Researcher: The target is a MoaD/ThiS family protein from candidate division MSBL1.

Target sequence: MEKIEFKLSQPLKMKYGREKVNVQIPDGGKLRRGLEELGREIGETFVVKGKIDGPWKNHINLVVNGEPVHRSEINNYVLKDGDTVHILIPFGGG

Starting minibinder: MSEEEEEEREEEERLIRMIKEGERRFSRLESSGEFIDPDFLERLKKIARKAIKFVVKNDSDEEELEFLWELYFRIQDKLRELQ

The predicted pose of the binder on its target:
């Protein structure tokens, strides 16, 4: 199992009252799986049928350990134990 | 703050200044329809990527991280268009 830390930007922080959320995924797990586990942990939908979906679908920007990652890559980007994933929602800056 | 932490915040600030100047130039060139040198865009993309690493490491303003993320992919999209 790999431990992944998600850092939530302002709209999610305000909605769920949490800035950081830790989840566990299988070894070799992809970013998609991390987002699925995050959604289960906080009660939100980020992924449907293997794709970014739900109320935030057109607004989620991802950074993994300082690497900007496009939302279309969630099935390709492999997470490692100890990775930190920033979830950014551009409208949170308003 | 340690000497190393201070140096990293100073480097972040320097990179952010360079990025904002580069972004203004990129925007001017786009709006004017002038030729945009791919080498300029490649350099700006590298600076943006480096800035993202410092912003994450220094746990800086999330609004800056959001700006840098969008700029990075905006530059990448433009480079693909030119090639």
């Amino acid at each position: 199992m790999e431990k992944i830390e998600f850092k939530l930007s302002q709209p999610l922080k305000m909605k769920y009252g949490r800035e950081k959320v830790n989840v566990q995924i299988p070894d070799g797990g992809k970013l998609r799986r991390g987002l699925e586990e995050l959604g289960r942990e906080i009660g939100e939908t980020f992924v449907v049928k293997g794709k970014i979906d739900g109320p935030w679908k057109n607004h989620i920007n991802l950074v993994v350990n300082g690497e900007p990652v496009h939302r279309s890559e969630i099935n390709n980007y492999v997470l490692k134990d100890g990775d930190t994933v920033h979830i950014l929602i551009p409208f949170g800056g308003g | 703050m340690s000497e190393e932490e201070e140096e990293e915040r100073e480097e972040e600030e320097r990179l952010i200044r360079m990025i904002k100047e580069g972004e203004r130039r990129f925007s001017r060139l786009e709006s004017s329809g002038e030729f945009i040198d791919p080498d300029f865009l490649e350099r700006l993309k590298k600076i943006a990527r480096k800035a993202i690493k410092f912003v994450v490491k220094n746990d800086s303003d999330e609004e800056e991280l959001e700006f840098l993320w969008e700029l990075y992919f905006r530059i990448q999209d433009k480079l693909r268009e030119l090639q």

All structures and binding effects here are computed estimates, untested by experiment.

The first candidate changes E to T at position 62, in binder helix 3. What happens?

Modeller: The glutamate rests against target S9 and hydrogen-bonds to the backbone of Q10. Predicted binding is greatly reduced. The variant cannot be placed reliably, so its contacts are unknown, but threonine may be too short to reach that backbone.

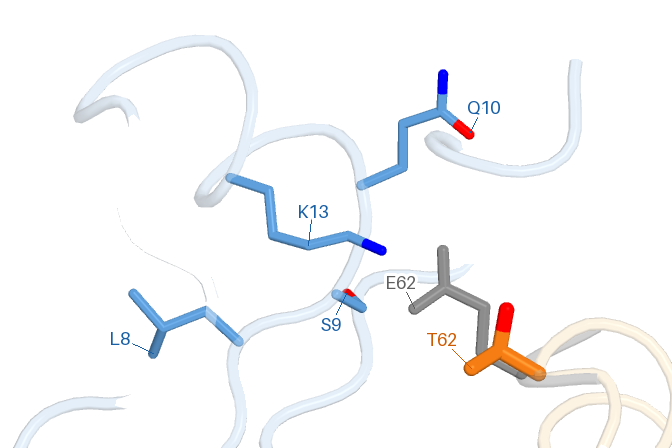
E to T at position 62, overlaid on the parent's pose, with the old side chain gray, the new one orange and target L8, S9, Q10 and K13 blue. The close-ups each come from a single predicted structure, whose polar contacts are dashed; the discussion ignores those that don't recur across predictions.

Researcher: What about K to R at position 53, in helix 2, with E to P at position 63, in helix 3?

Modeller: The lysine contacts target G66, while the glutamate grazes G93. The pair reduces predicted binding. Arginine adds a hydrogen bond to the G66 backbone, but the binder shifts, losing contacts that include its D59 salt bridge to target K7. Proline may disturb the helix, though neither edit is isolated.

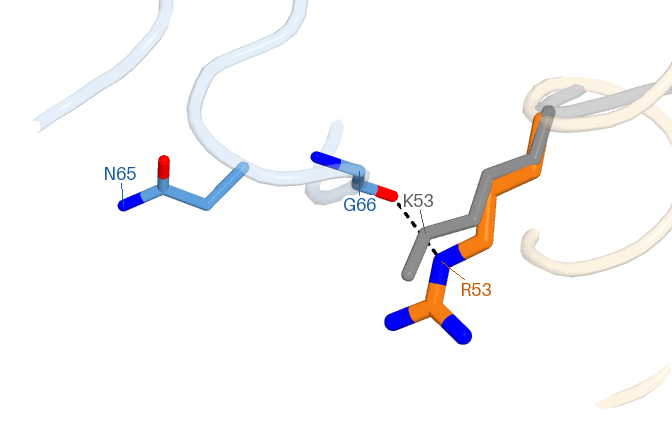
K to R at position 53 near target N65 and G66, with the old binder overlaid on the new pose.

Researcher: And W to A at position 69, in helix 3?

Modeller: The tryptophan lies against target N61, P68 and H70 and hydrogen-bonds to the L62 backbone. Predicted binding is greatly improved, and this becomes the parent sequence. Alanine makes little contact, but binder I52 now reaches target V63, and binder F73 reaches target N61. Removing the bulky ring probably lets the surrounding side chains settle better.

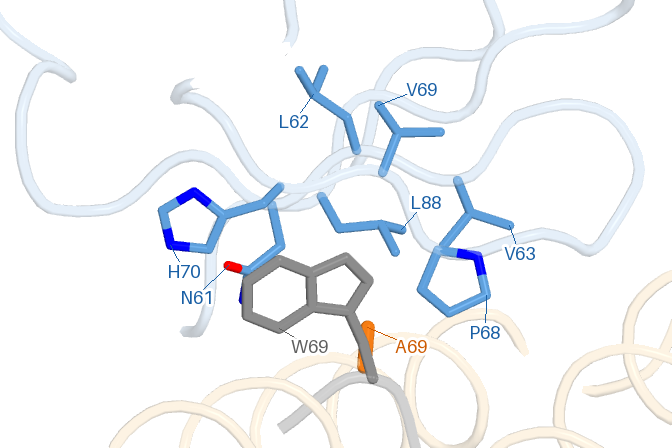
W to A at position 69, with target N61, L62, P68 and H70.

Researcher: Next is L to Y at position 65, a helical turn earlier.

Modeller: The leucine sits against target H86 and L88. Predicted binding is sharply reduced. Tyrosine keeps both, adds target V63 and hydrogen-bonds to H86, yet binder I52 loses target V63 and P68. The larger ring may wedge helix 2 away.

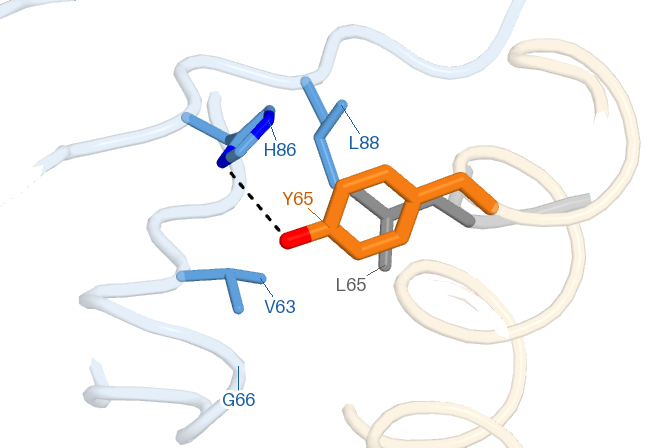
L to Y at position 65, with target V63, H86 and L88.

Researcher: How about E to D at position 63 with D to E at position 77, both in helix 3?

Modeller: Binder E63 touches target F91, and binder D77 brushes target H70. Predicted binding is essentially unchanged, so the parent sequence stays. Neither replacement holds a lasting contact, suggesting that both positions are peripheral here.

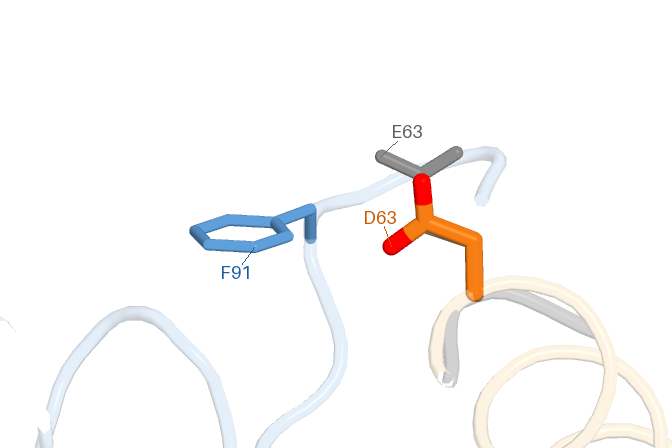
E to D at position 63, beside target F91.

Researcher: And E to L at position 63 alone?

Modeller: This again replaces the glutamate against target F91, and leaves predicted binding about unchanged. Leucine finds no stable partner, so neither the charge nor that contact seems important.

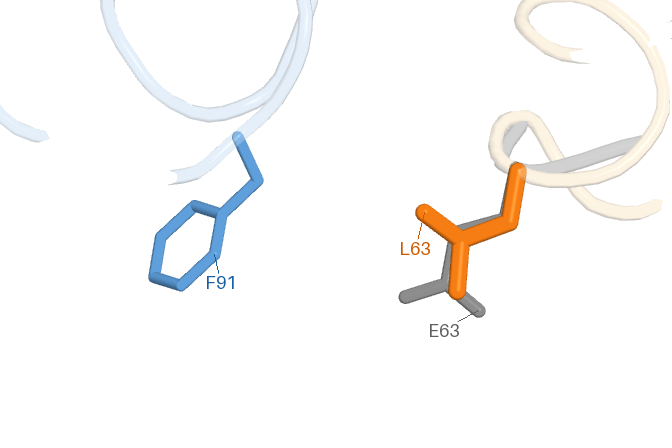
E to L at position 63, beside target F91.

Researcher: What comes of E to Q at position 62 with L to M at position 65?

Modeller: The glutamate engages target S9 and the Q10 backbone, and the leucine meets H86 and L88. Predicted binding is reduced. Both replacements retain the packing, but the Q10 hydrogen bond disappears, and binder I52 leaves target P68. Neutral glutamine may be a poorer hydrogen-bond acceptor, although methionine could also contribute.

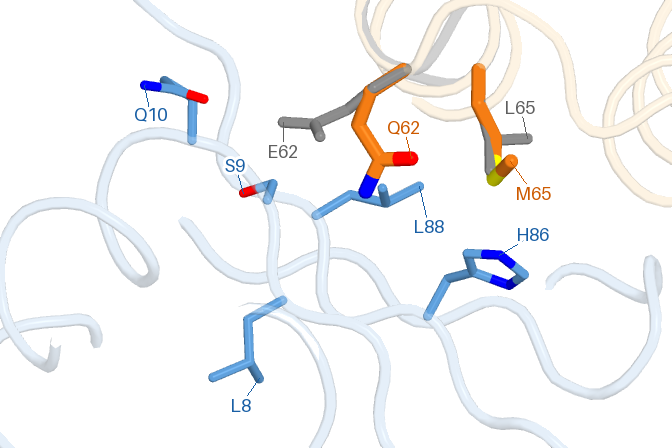
E to Q at position 62 and L to M at position 65, with target S9, Q10, H86 and L88.

Researcher: What does E to Q at position 70, in helix 3, do?

Modeller: This glutamate hydrogen-bonds to target N61. Predicted binding is effectively unchanged. Glutamine leans on target P90 instead, and binder R49 gains target P68, perhaps offsetting the lost bond.

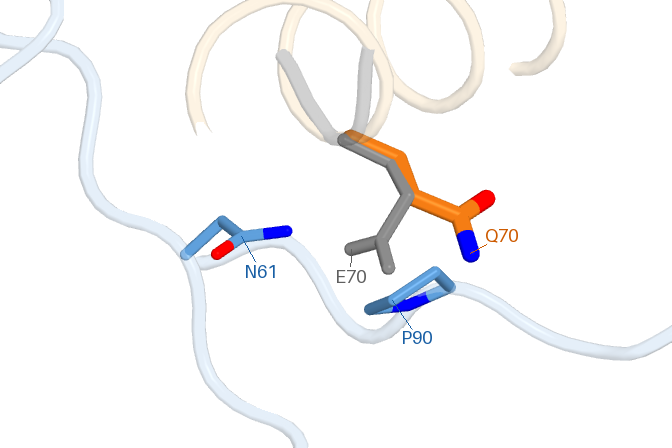
E to Q at position 70, with target N61 and P90.

Researcher: Back in helix 2, what about K to N at position 53?

Modeller: In the parent sequence, the lysine only skims target G66 and E67. The edit reduces predicted binding. Asparagine still skims G66, but binder R49 trades its salt bridge with target E67 for contacts with G66 and P68, and binder I52 loses target V63 and P68. The cost appears to come through these neighbours.

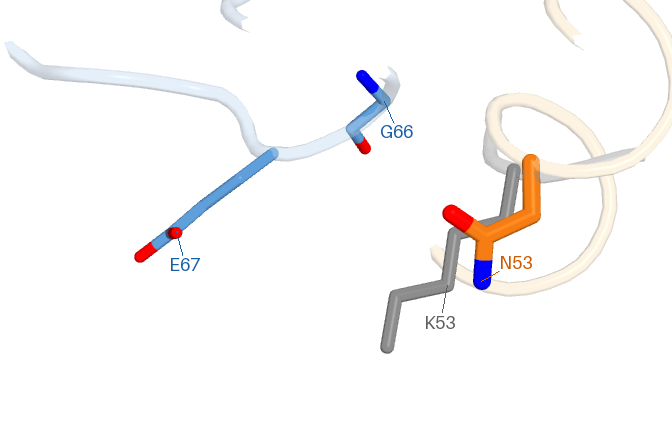
K to N at position 53, with target G66 and E67.

Researcher: And K to R at position 53 with F to Y at position 73, in helix 3?

Modeller: The lysine makes only glancing contact, while the phenylalanine covers target N61, P68, V69 and H70. Predicted binding is greatly reduced. Arginine meets target G66, and tyrosine keeps the ring's contacts while hydrogen-bonding to the target backbone at L62, V69 and H70. These contacts do not explain the loss.

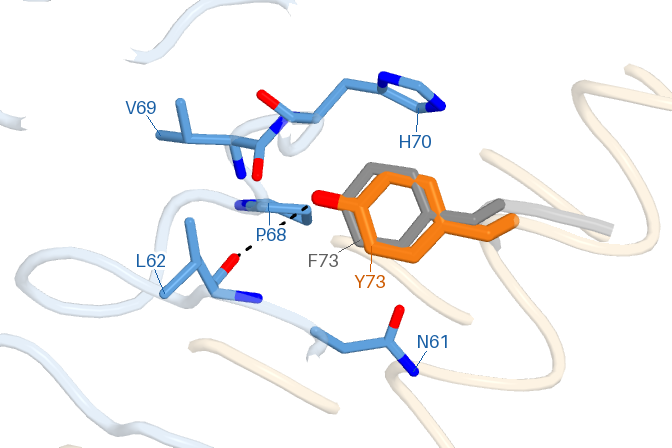
F to Y at position 73, with target N61, L62, P68, V69 and H70.

Researcher: The next candidate has D to N at position 77.

Modeller: The aspartate hardly reaches target H70. Predicted binding is about unchanged. Asparagine touches H70 just as lightly, so the charge probably matters little in this parent sequence.

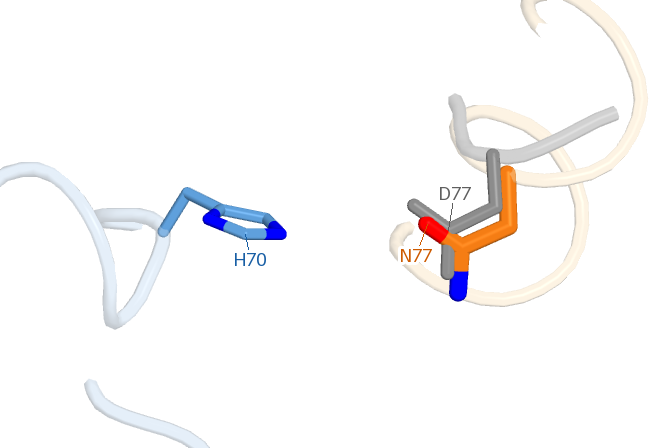
D to N at position 77, beside target H70.

Researcher: How does F to H at position 73 fare?

Modeller: The phenylalanine spans target N61 and the loop from P68 to H70. With histidine, predicted binding is reduced. It keeps N61 and H70 but loses P68 and V69, and binder V56 leaves target H86. Binder Q76 and D77 do engage target H70, but histidine gives up packing without forming a hydrogen bond of its own, which may be the cost.

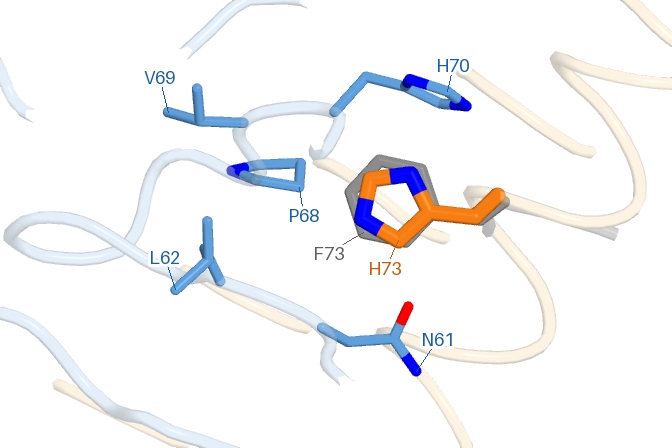
F to H at position 73, with target N61, P68, V69 and H70.

Researcher: What about L to I at position 65 with F to G at position 73?

Modeller: The leucine rests on target H86 and L88, and the phenylalanine on N61 and that same loop. Predicted binding is reduced by a wide margin. Both replacements make only faint contact, although binder D77 gains bonds to target H70 and R71. Lost packing at either site, or glycine loosening the helix, could be responsible.

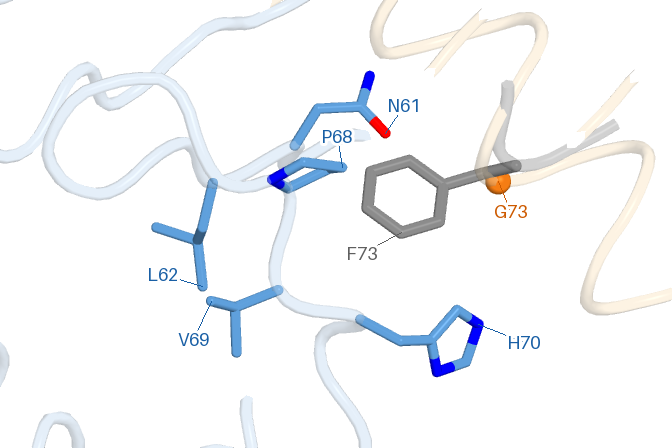
F to G at position 73, with target N61, P68, V69 and H70.

Researcher: And K to F at position 53 with F to T at position 73?

Modeller: The lysine brushes target G66 and E67, and the outgoing phenylalanine covers N61, P68, V69 and H70. Predicted binding is improved, and both edits join the parent sequence. Binder F53 only grazes target G66, while threonine hydrogen-bonds to target N61. Binder R49, A69 and Q76 gain packing against target P68, N61 and H70, respectively. A small polar side chain may suit N61 and allow a closer fit, but the credit cannot be divided between the edits.

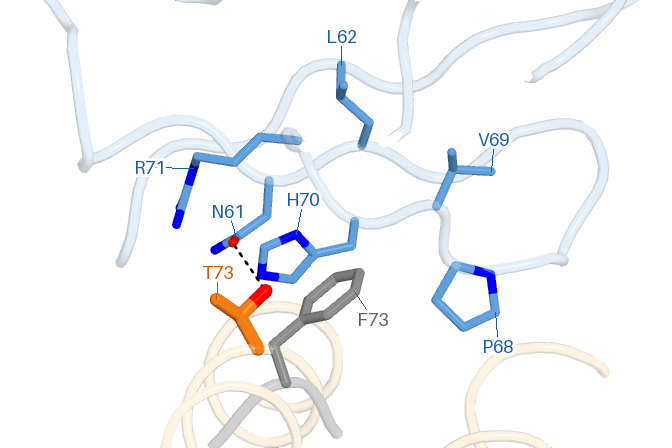
F to T at position 73, with target N61, P68, V69 and H70.

Researcher: What happens with E to V at position 66, in helix 3?

Modeller: The glutamate lies against target L88. This edit improves predicted binding and is carried forward. Valine contacts both L88 and P90 on the target, although binder I52 loses target G66. A compact nonpolar side chain probably suits this hydrophobic patch better than a charged one.

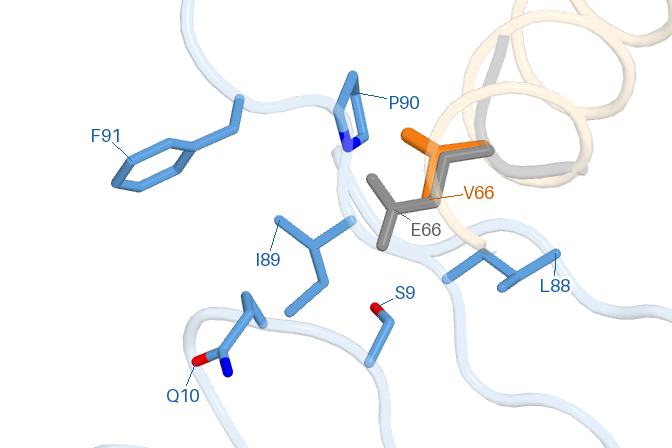
E to V at position 66, with target L88 and P90.

Researcher: And I to V at position 52, in helix 2, with E to N at position 70?

Modeller: The isoleucine touches target V63 and P68, while the glutamate hydrogen-bonds to target N61 and rests on P90. Predicted binding is essentially unchanged, so neither edit is kept. The shorter side chains preserve those contacts, and valine adds target G66. Gains and losses elsewhere may cancel.

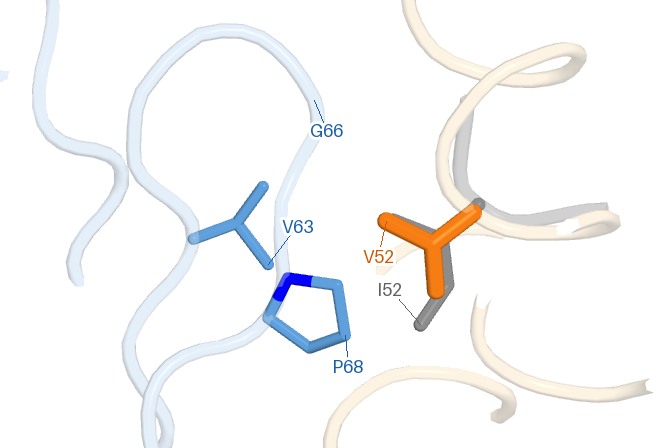
I to V at position 52, with target V63, G66 and P68.

Researcher: Which design comes out best overall?

Modeller: It combines K to F at position 53, E to V at position 66, W to A at position 69 and F to T at position 73. Predicted binding is greatly improved over the start, and the interface is modelled with confidence.

Final sequence: MSEEEEEEREEEERLIRMIKEGERRFSRLESSGEFIDPDFLERLKKIARKAIFFVVKNDSDEEELVFLAELYTRIQDKLRELQ

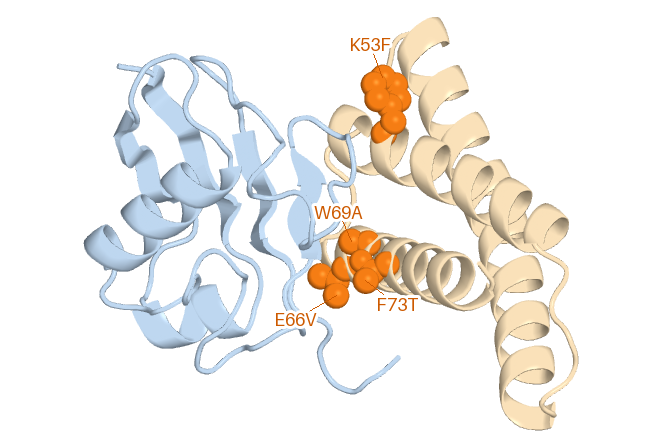
The final complex, with the target pale blue, the binder pale orange and side chains that differ from the start as orange spheres.

Researcher: What does this target want from a binder?

Modeller: The predictions favor moderately sized nonpolar side chains against the target's strands and adjoining loops: binder I52 on target V63 and P68, V56 on G66 and H86, L65 on H86 and L88, and V66 on L88 and P90. Polar contacts surround these. Binder E62 bonds to the target's Q10 backbone and K13, binder R49 pairs with target E67, binder E70 and T73 bond to target N61, and binder D77 and R80 to target H70.

They also favor a small residue at binder position 69, and threonine at 73 together with phenylalanine at 53. Positions 63, 70 and 77 tolerate some substitution. The edits to avoid are threonine at 62, tyrosine at 65, asparagine at 53 and histidine at 73, with proline at 63 and tyrosine or glycine at 73 suspect only from paired edits. Overall, predicted binding seems to depend more on how both helices fit than on how much any one large side chain touches.